We started from a 92-residue minibinder that lay against its target with its second helix and the following loop at the centre of the interface, and its third and fifth helices on the flanks. The target was a bacterial ParE-like toxin domain-containing protein. Every structure and binding outcome here was predicted from a modelled interface, and none was measured.

The target sequence: MKSLTRPSFWRAYATLDPRTREAARRAYRLFAENPAHPSLRFKPLGGYDHVWSVRINEQYRAVDERRGDTIVWVWVGSHNDLDNLFG

The starting binder: NLSDDEKVDLGLSELSDEEKQEILSSLFFTFFFPKVSDEEVNEYMSKIAGGNFDEVLKDMRSRLSKDSKKSRKFNKIALEEIAEKLKERAKQ

The two are predicted to dock like this:
């Protein structure tokens, strides 16, 4: 499995506080080892076939687009912001 | 006969700055993001945004040089993404 990022991911990542950025790095480390790990809740987003979400912690999520075996990370932010953008 | 490093260099030279930024930030994400400090993430991303592509690529290669498996995977991913960008151009 291969990960790519879009510029939108990095712009969103830059807005996070340091503790949340650290949590995101931990979540990605776990994702790279086992994307099926239960704490990640890796699942399709709201009926989209190729847009998926990953849990960073209670308040934060990352969003990706799947391209076969490739994961394209497009955004990271709060759960509330996710609902506003993709709801 | 070009080395894989030379193939990546030549392939990147065909791409726009925006395409280079996307590929280099993706390679950084895959190989370094979970393993480095937040300060290092900021430093890498600032250099990529500023167009310091050769410096970033050289640094990433240097840090992977002791692990031949990761170095090969780095170049494989780089070449795959360069090819994808060139294909996208051909469709337009």
């Amino acid at each position: 499995m291969k990960s790519l990022t879009r510029p939108s991911f990095w712009r969103a990542y830059a807005t996070l506080d340091p503790r949340t950025r650290e949590a995101a790095r931990r979540a990605y480390r776990l994702f790279a080892e086992n994307p099926a790990h239960p704490s990640l809740r890796f699942k399709p987003l709201g009926g989209y076939d190729h847009v998926w979400s990953v849990r960073i912690n209670e308040q934060y999520r990352a969003v990706d687009e799947r391209r076969g075996d490739t994961i394209v990370w497009v955004w990271v932010g709060s759960h509330n912001d996710l609902d506003n953008l993709f709801g | 006969n070009l080395s894989d490093d030379e193939k990546v260099d030549l392939g990147l030279s065909e791409l726009s700055d925006e395409e280079k930024q996307e590929i280099l930030s993706s390679l950084f994400f895959t190989f370094f993001f979970p393993k480095v400090s937040d300060e290092e993430v900021n430093e890498y991303m600032s250099k990529i945004a500023g167009g310091n592509f050769d410096e970033v690529l050289k640094d990433m290669r240097s840090r992977l040089s002791k692990d031949s498996k990761k170095s090969r995977k780095f170049n494989k991913i780089a070449l795959e993404e360069i090819a994808e960008k060139l294909k996208e151009r051909a469709k337009q």

Two binder phenylalanines, F29 and F33, sat in an aromatic patch around the target's W10 and Y28. Around them, acidic side chains met positive charges: the binder's E22 paired with the target's R6, its D38 with the target's R21 and R25, and its E80 and E81 with the target's K2. Each step mutated the best design so far, which I'll call the template.

The first step scored F29I, and the verdict was a large predicted loss. The phenylalanine had touched the target's S3, T5, F9, W10, Y28 and W73. Isoleucine reached all but F9, and the binder's S25 lost its hydrogen bond to target T5. A shorter, branched side chain probably filled this pocket less well, and the template stayed as it was.

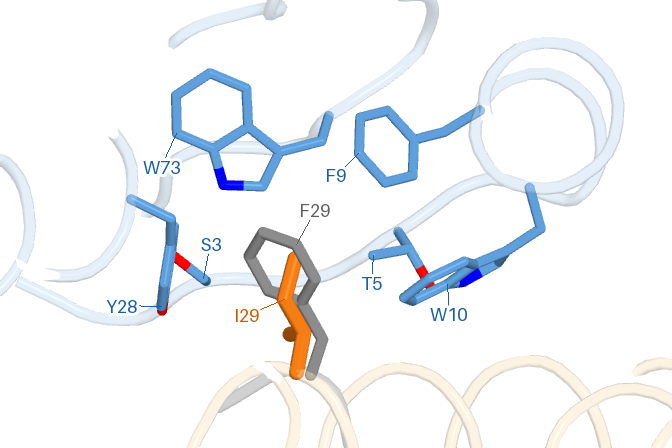
F29I among target S3, T5, F9, W10, Y28 and W73, with the old side chain gray, the new one orange and target residues blue. Each close-up shows one of several predicted models, with close polar atoms joined by dashes; some don't hold up in repeat predictions, and the text doesn't count them.

When T30H/F33A was applied, binding was predicted to weaken sharply. Histidine kept the threonine's hydrogen bond to the backbone of target S3 and added contact with target K2. Alanine, though, only grazed target R25, where phenylalanine had also covered W10, Y13 and Y28. The missing ring was the likelier cause, and neither mutation was kept.

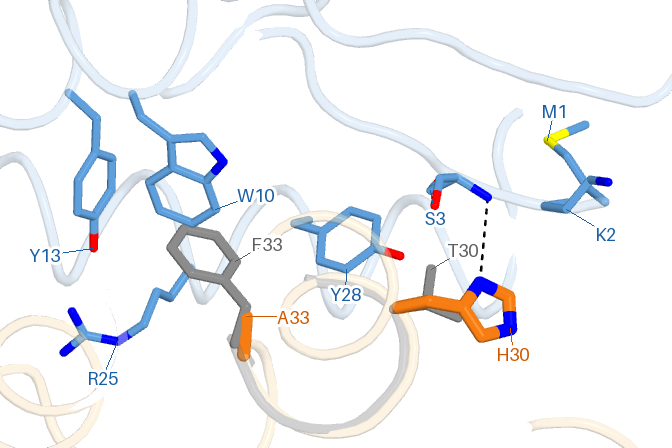
T30H/F33A beside target K2, S3, W10, Y13, R25 and Y28.

Next, F33V/M45R greatly lowered predicted binding. Both original side chains had rested against target W10, so the pair shrank one hydrophobic partner and gave the other a charge. The variant could not be placed with confidence, leaving no new contacts to interpret, and the template stood.

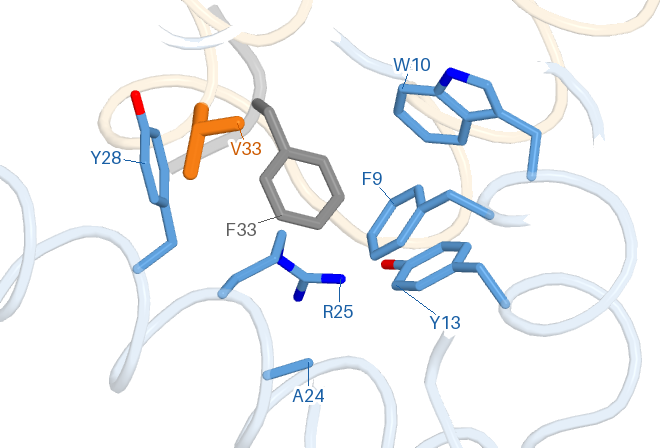
F33V, laid onto the template's pose, near target W10, Y13, R25 and Y28.

For F29H, the computation gave much weaker binding. Histidine gained a hydrogen bond to target Y28 but lost target F9, and hydrogen bonds to the target's T5 and R29 disappeared elsewhere. A smaller, polar ring seemed a poor substitute among these aromatics, and it was dropped.

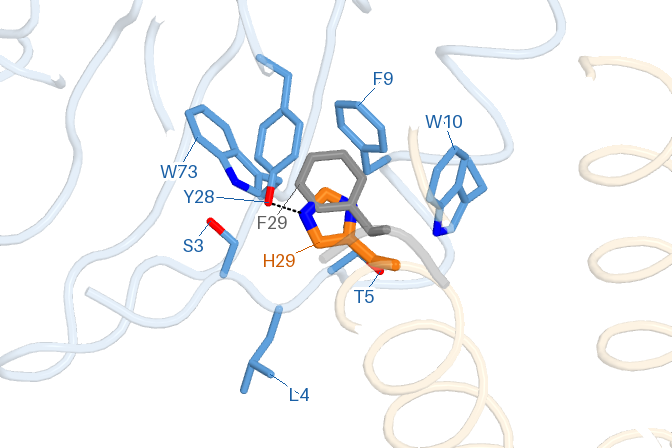
F29H among target S3, T5, F9, W10, Y28 and W73.

The verdict on T30H/S37A was a predicted gain. H30 again held the backbone of target S3 while lying against target K2, whereas binder position 37 only brushed target R25 as either serine or alanine. The added K2 contact was a plausible reason, although the two mutations were not separated. This became the template.

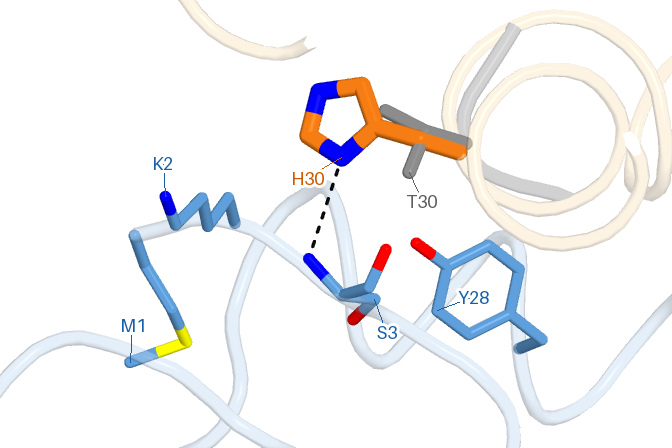
T30H beside target M1, K2, S3 and Y28.

With F33E/K73F applied, the hold on the target was expected to weaken greatly. A carboxylate replaced the ring that had met target W10, Y13 and Y28, while the binder's K73 had scarcely reached target M1. That made position 33 the stronger suspect, but no reliable pose emerged. The pair was set aside.

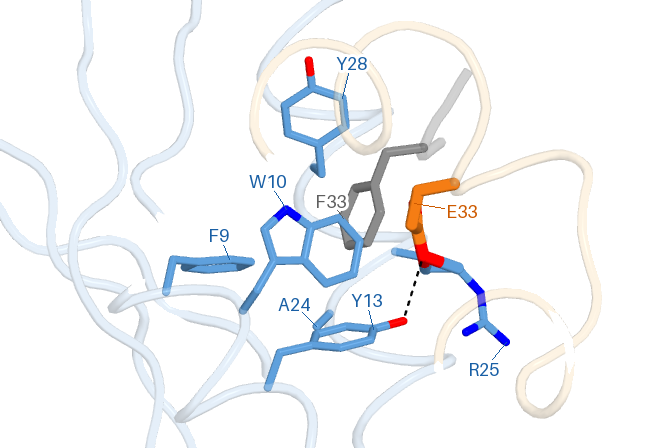
F33E near target F9, W10, Y13, R25 and Y28.

In the following step, P34E/E80W cut modelled binding steeply. Glutamate kept the proline's backbone hydrogen bond to target R29 but lost its contact with target Y28. Tryptophan lay against the target's K2 and L4, and the salt bridges to K2 from binder positions 80 and 81 both vanished. Leaving that lysine unpaired may have been costly. The template was unchanged.

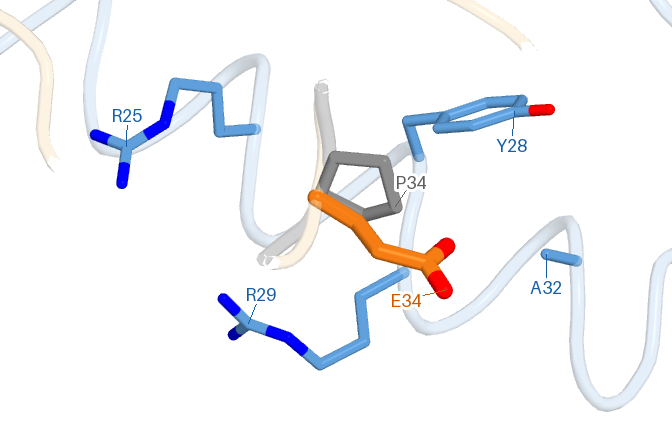
P34E beside target R25, Y28, R29 and A32.

Computed for D38S/V41M was far weaker binding. Methionine made fuller contact with target W10 and Y13 than valine had, but serine gave up the salt bridges to target R21 and R25, and the binder's F28 came away from W10. The added hydrophobic contact apparently could not repay those losses, so neither mutation went forward.

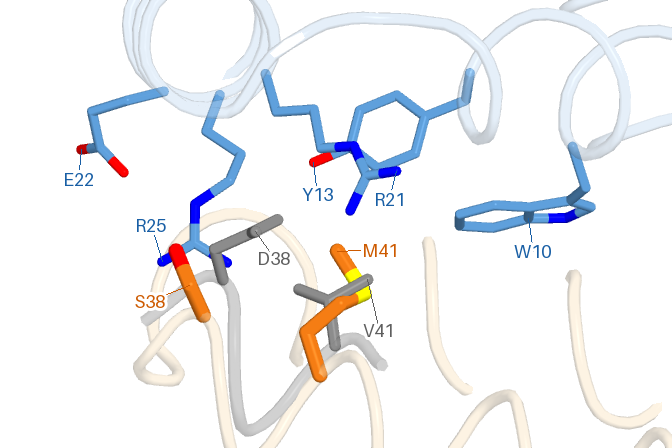
D38S/V41M with target W10, Y13, R21, E22 and R25.

Scoring F29L/E80L returned a large predicted loss. Leucine at 29 retained the target's S3, W10 and Y28 but missed T5, F9 and W73. Leucine at 80 lost the salt bridge to target K2 and found no stable partner. Either could have done the damage, and both were discarded.

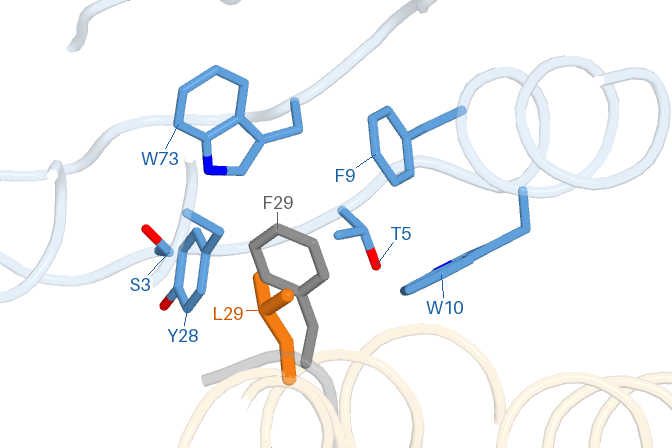
F29L among target S3, T5, F9, W10, Y28 and W73.

When S25A/A37S went in, binding was predicted to strengthen. Position 37 returned to serine, still at the fringe of target R25, and position 25 touched target W10 before and after, so the contacts did not explain the gain. S25 had already lost its hydrogen bond to target T5 in the template, and perhaps a nonpolar alanine was a better neighbour for tryptophan. The new template carried S25A/T30H.

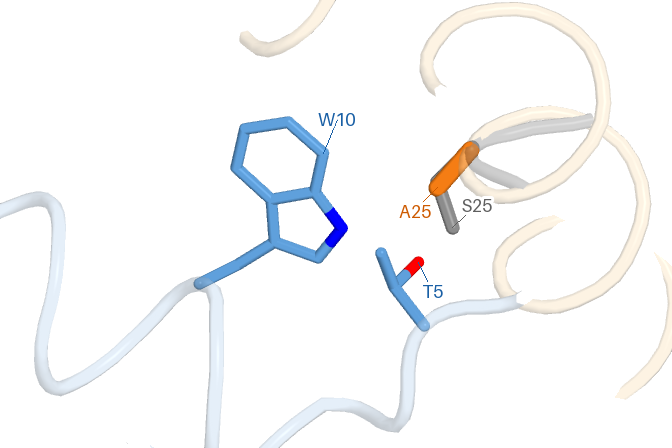
S25A beside target T5 and W10.

On this template, E81I lowered predicted binding. Isoleucine preserved the contact with target L4 but could not form the glutamate's salt bridge to target K2. As a lone mutation, it gave cleaner evidence that this charge pair mattered, and the glutamate stayed.

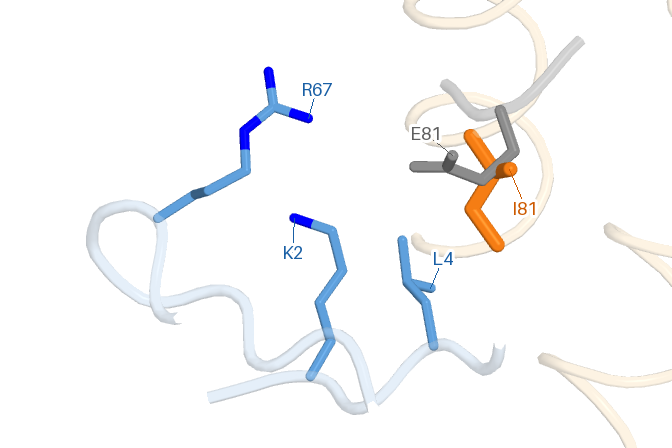
E81I with target K2, L4 and R67.

The computation for F33E alone gave much weaker binding. The ring's contacts with target W10, Y13, R25 and Y28 again gave way to a complex that could not be reliably placed. Even with an arginine nearby, the site seemed to need a broad nonpolar surface more than an opposite charge. The template kept F33.

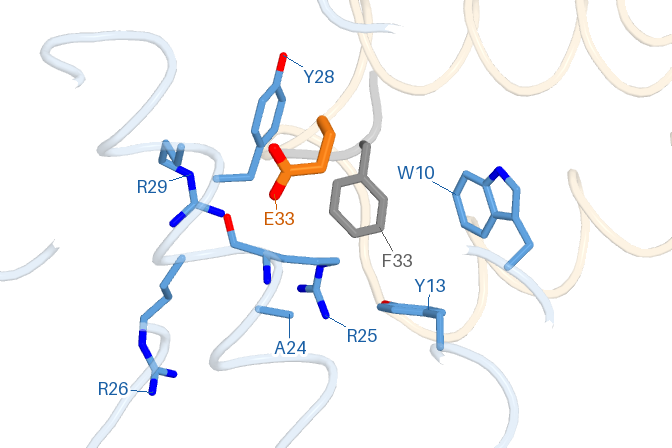
F33E, laid onto the template's pose, near target W10, Y13, R25 and Y28.

For F33A/E81I, the predicted verdict was a heavy loss. Alanine retained only target Y28, and isoleucine again held target L4 without the bridge to K2. The drop was larger than with E81I alone, which suggested a further cost from removing the ring. This pair was not retained.

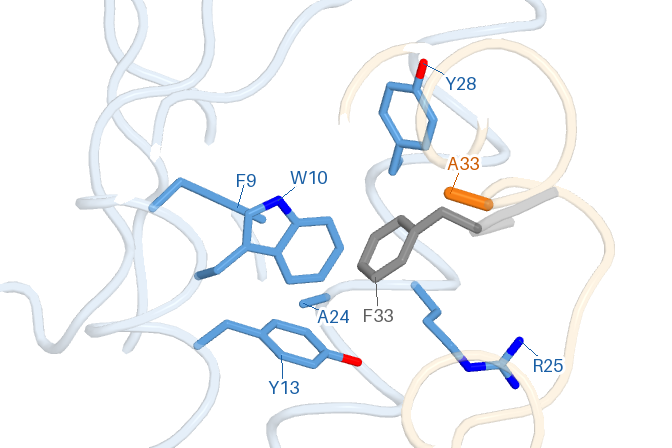
F33A among target F9, W10, Y13, R25 and Y28.

Once F28M/E80V was applied, the modelled interaction weakened. Methionine met target W10 as phenylalanine had, while valine only skimmed target K2 in place of a salt bridge. New polar contacts appeared, including a bridge from binder E81 to target R67, but seemingly did not offset the lost charge, the lost ring, or both. The template held.

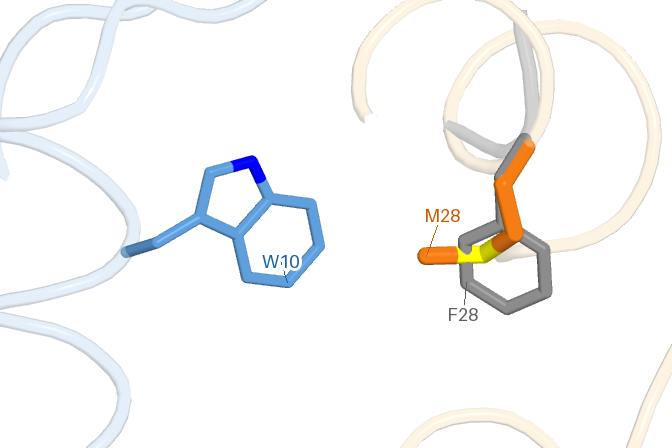
F28M beside target W10.

Then S26T/F29M reduced predicted binding by a wide margin. Threonine reproduced the serine's contact with target L4 and its hydrogen bond to the backbone of target T5. Methionine kept all the phenylalanine's partners except target S3. So small a change in contacts hardly explained the result, though a flexible chain may fill the pocket less snugly than a flat ring. Neither was adopted.

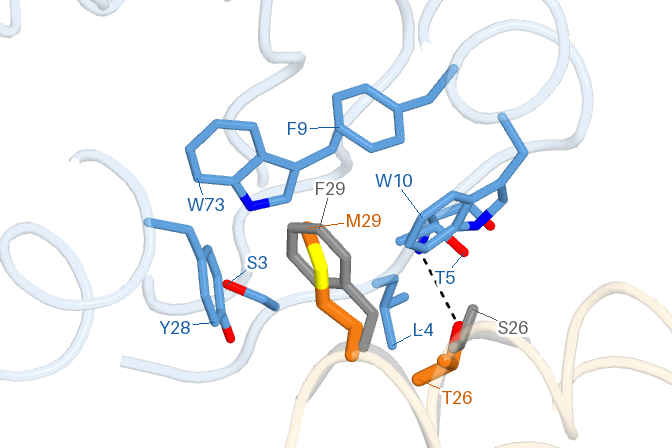
S26T/F29M with target S3, L4, T5, F9, W10, Y28 and W73.

For P34G, the computed result was tighter binding. Glycine gave up the proline's packing against target Y28 and R29 but kept the backbone hydrogen bond to R29. Meanwhile, the backbone of binder H30 gained a hydrogen bond to target Y28, and binder F33 reached target F9. Freeing the loop from proline's constraint probably let these neighbours settle in. P34G joined the template.

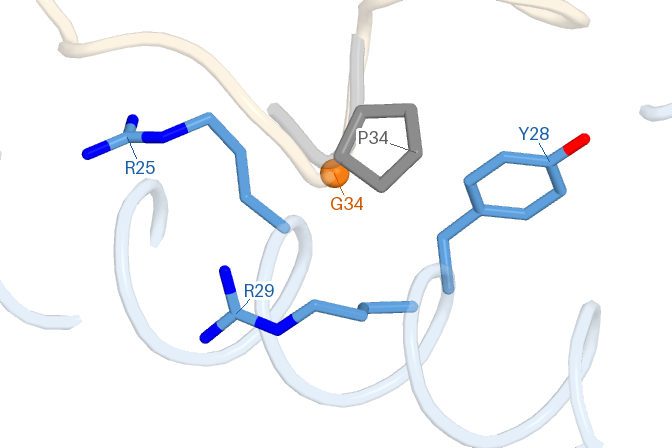
P34G beside target R25, Y28 and R29.

Scoring H30T/V36Y gave a predicted loss. Threonine still bonded to the backbone of target S3, but the contact with target K2 and the backbone bond to target Y28 were gone. Tyrosine simply kept the valine's backbone bond to target R25. This fitted a preference for histidine at 30, though a penalty from the tyrosine could not be excluded. The template remained.

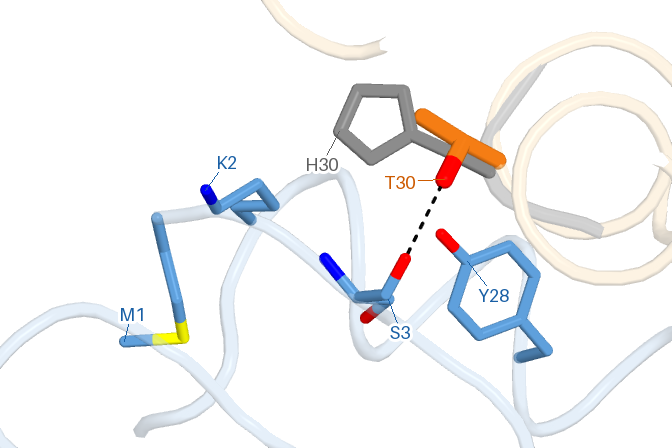
H30T beside target M1, K2, S3 and Y28.

When A25W/E81W was introduced, binding was expected to weaken severely. W25 added target P7 to the alanine's contact with target W10. W81 touched the target's S3 and L4 but forfeited the bridge to K2, and binder F33 lost target F9. The extra bulk may have shifted the central fit while removing a useful charge, and the pair was left behind.

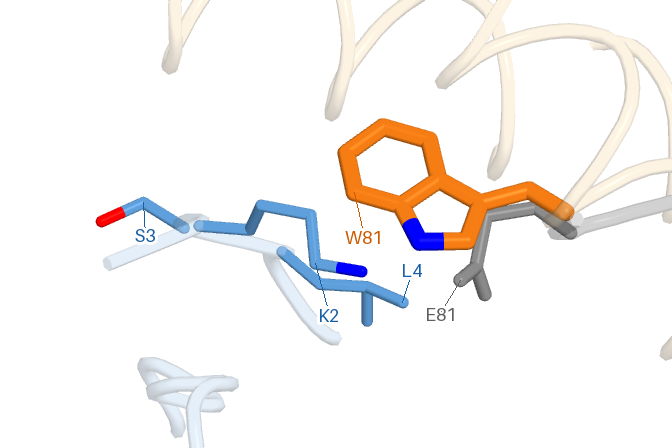
E81W with target K2, S3 and L4.

The best design overall therefore carried S25A/T30H/P34G. It was predicted to bind far better than the starting design, with a confidently modelled interface.

Its sequence: NLSDDEKVDLGLSELSDEEKQEILASLFFHFFFGKVSDEEVNEYMSKIAGGNFDEVLKDMRSRLSKDSKKSRKFNKIALEEIAEKLKERAKQ

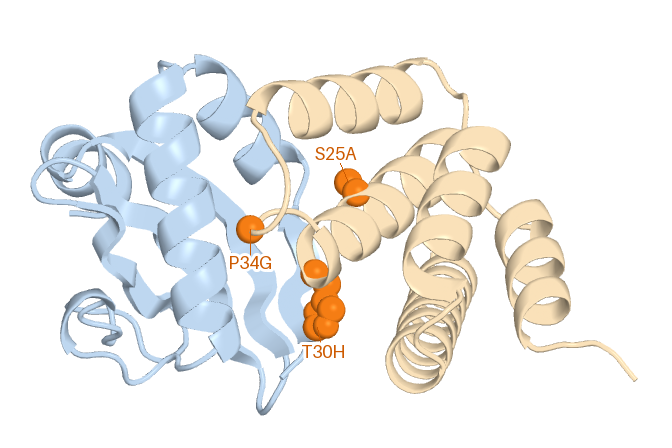
The whole final complex, with the target pale blue, the binder pale orange and the S25A/T30H/P34G changes as orange spheres.

So what did this target want from a binder? Above all, the predictions favored phenylalanine at binder positions 29 and 33, set into the aromatic patch of the target's F9, W10, Y13, Y28 and W73. Every variant that replaced either ring fared far worse, whether the substitute was aliphatic, polar or charged. Hydrophobic F28 and M45 on the binder also lined target W10, although neither was changed alone.

Around that core, the predictions favored acids: binder D38 facing target R21 and R25, and binder E80 and E81 facing target K2, with the most direct evidence for E81. They also favored a flexible glycine at binder position 34 and, less certainly because these came in pairs, a small alanine at 25 and a histidine at 30 that held the target's S3 backbone while reaching K2. The things to avoid were shrinking or charging the central aromatics and trading salt bridges for hydrophobic bulk, even when the larger side chain touched more of the target.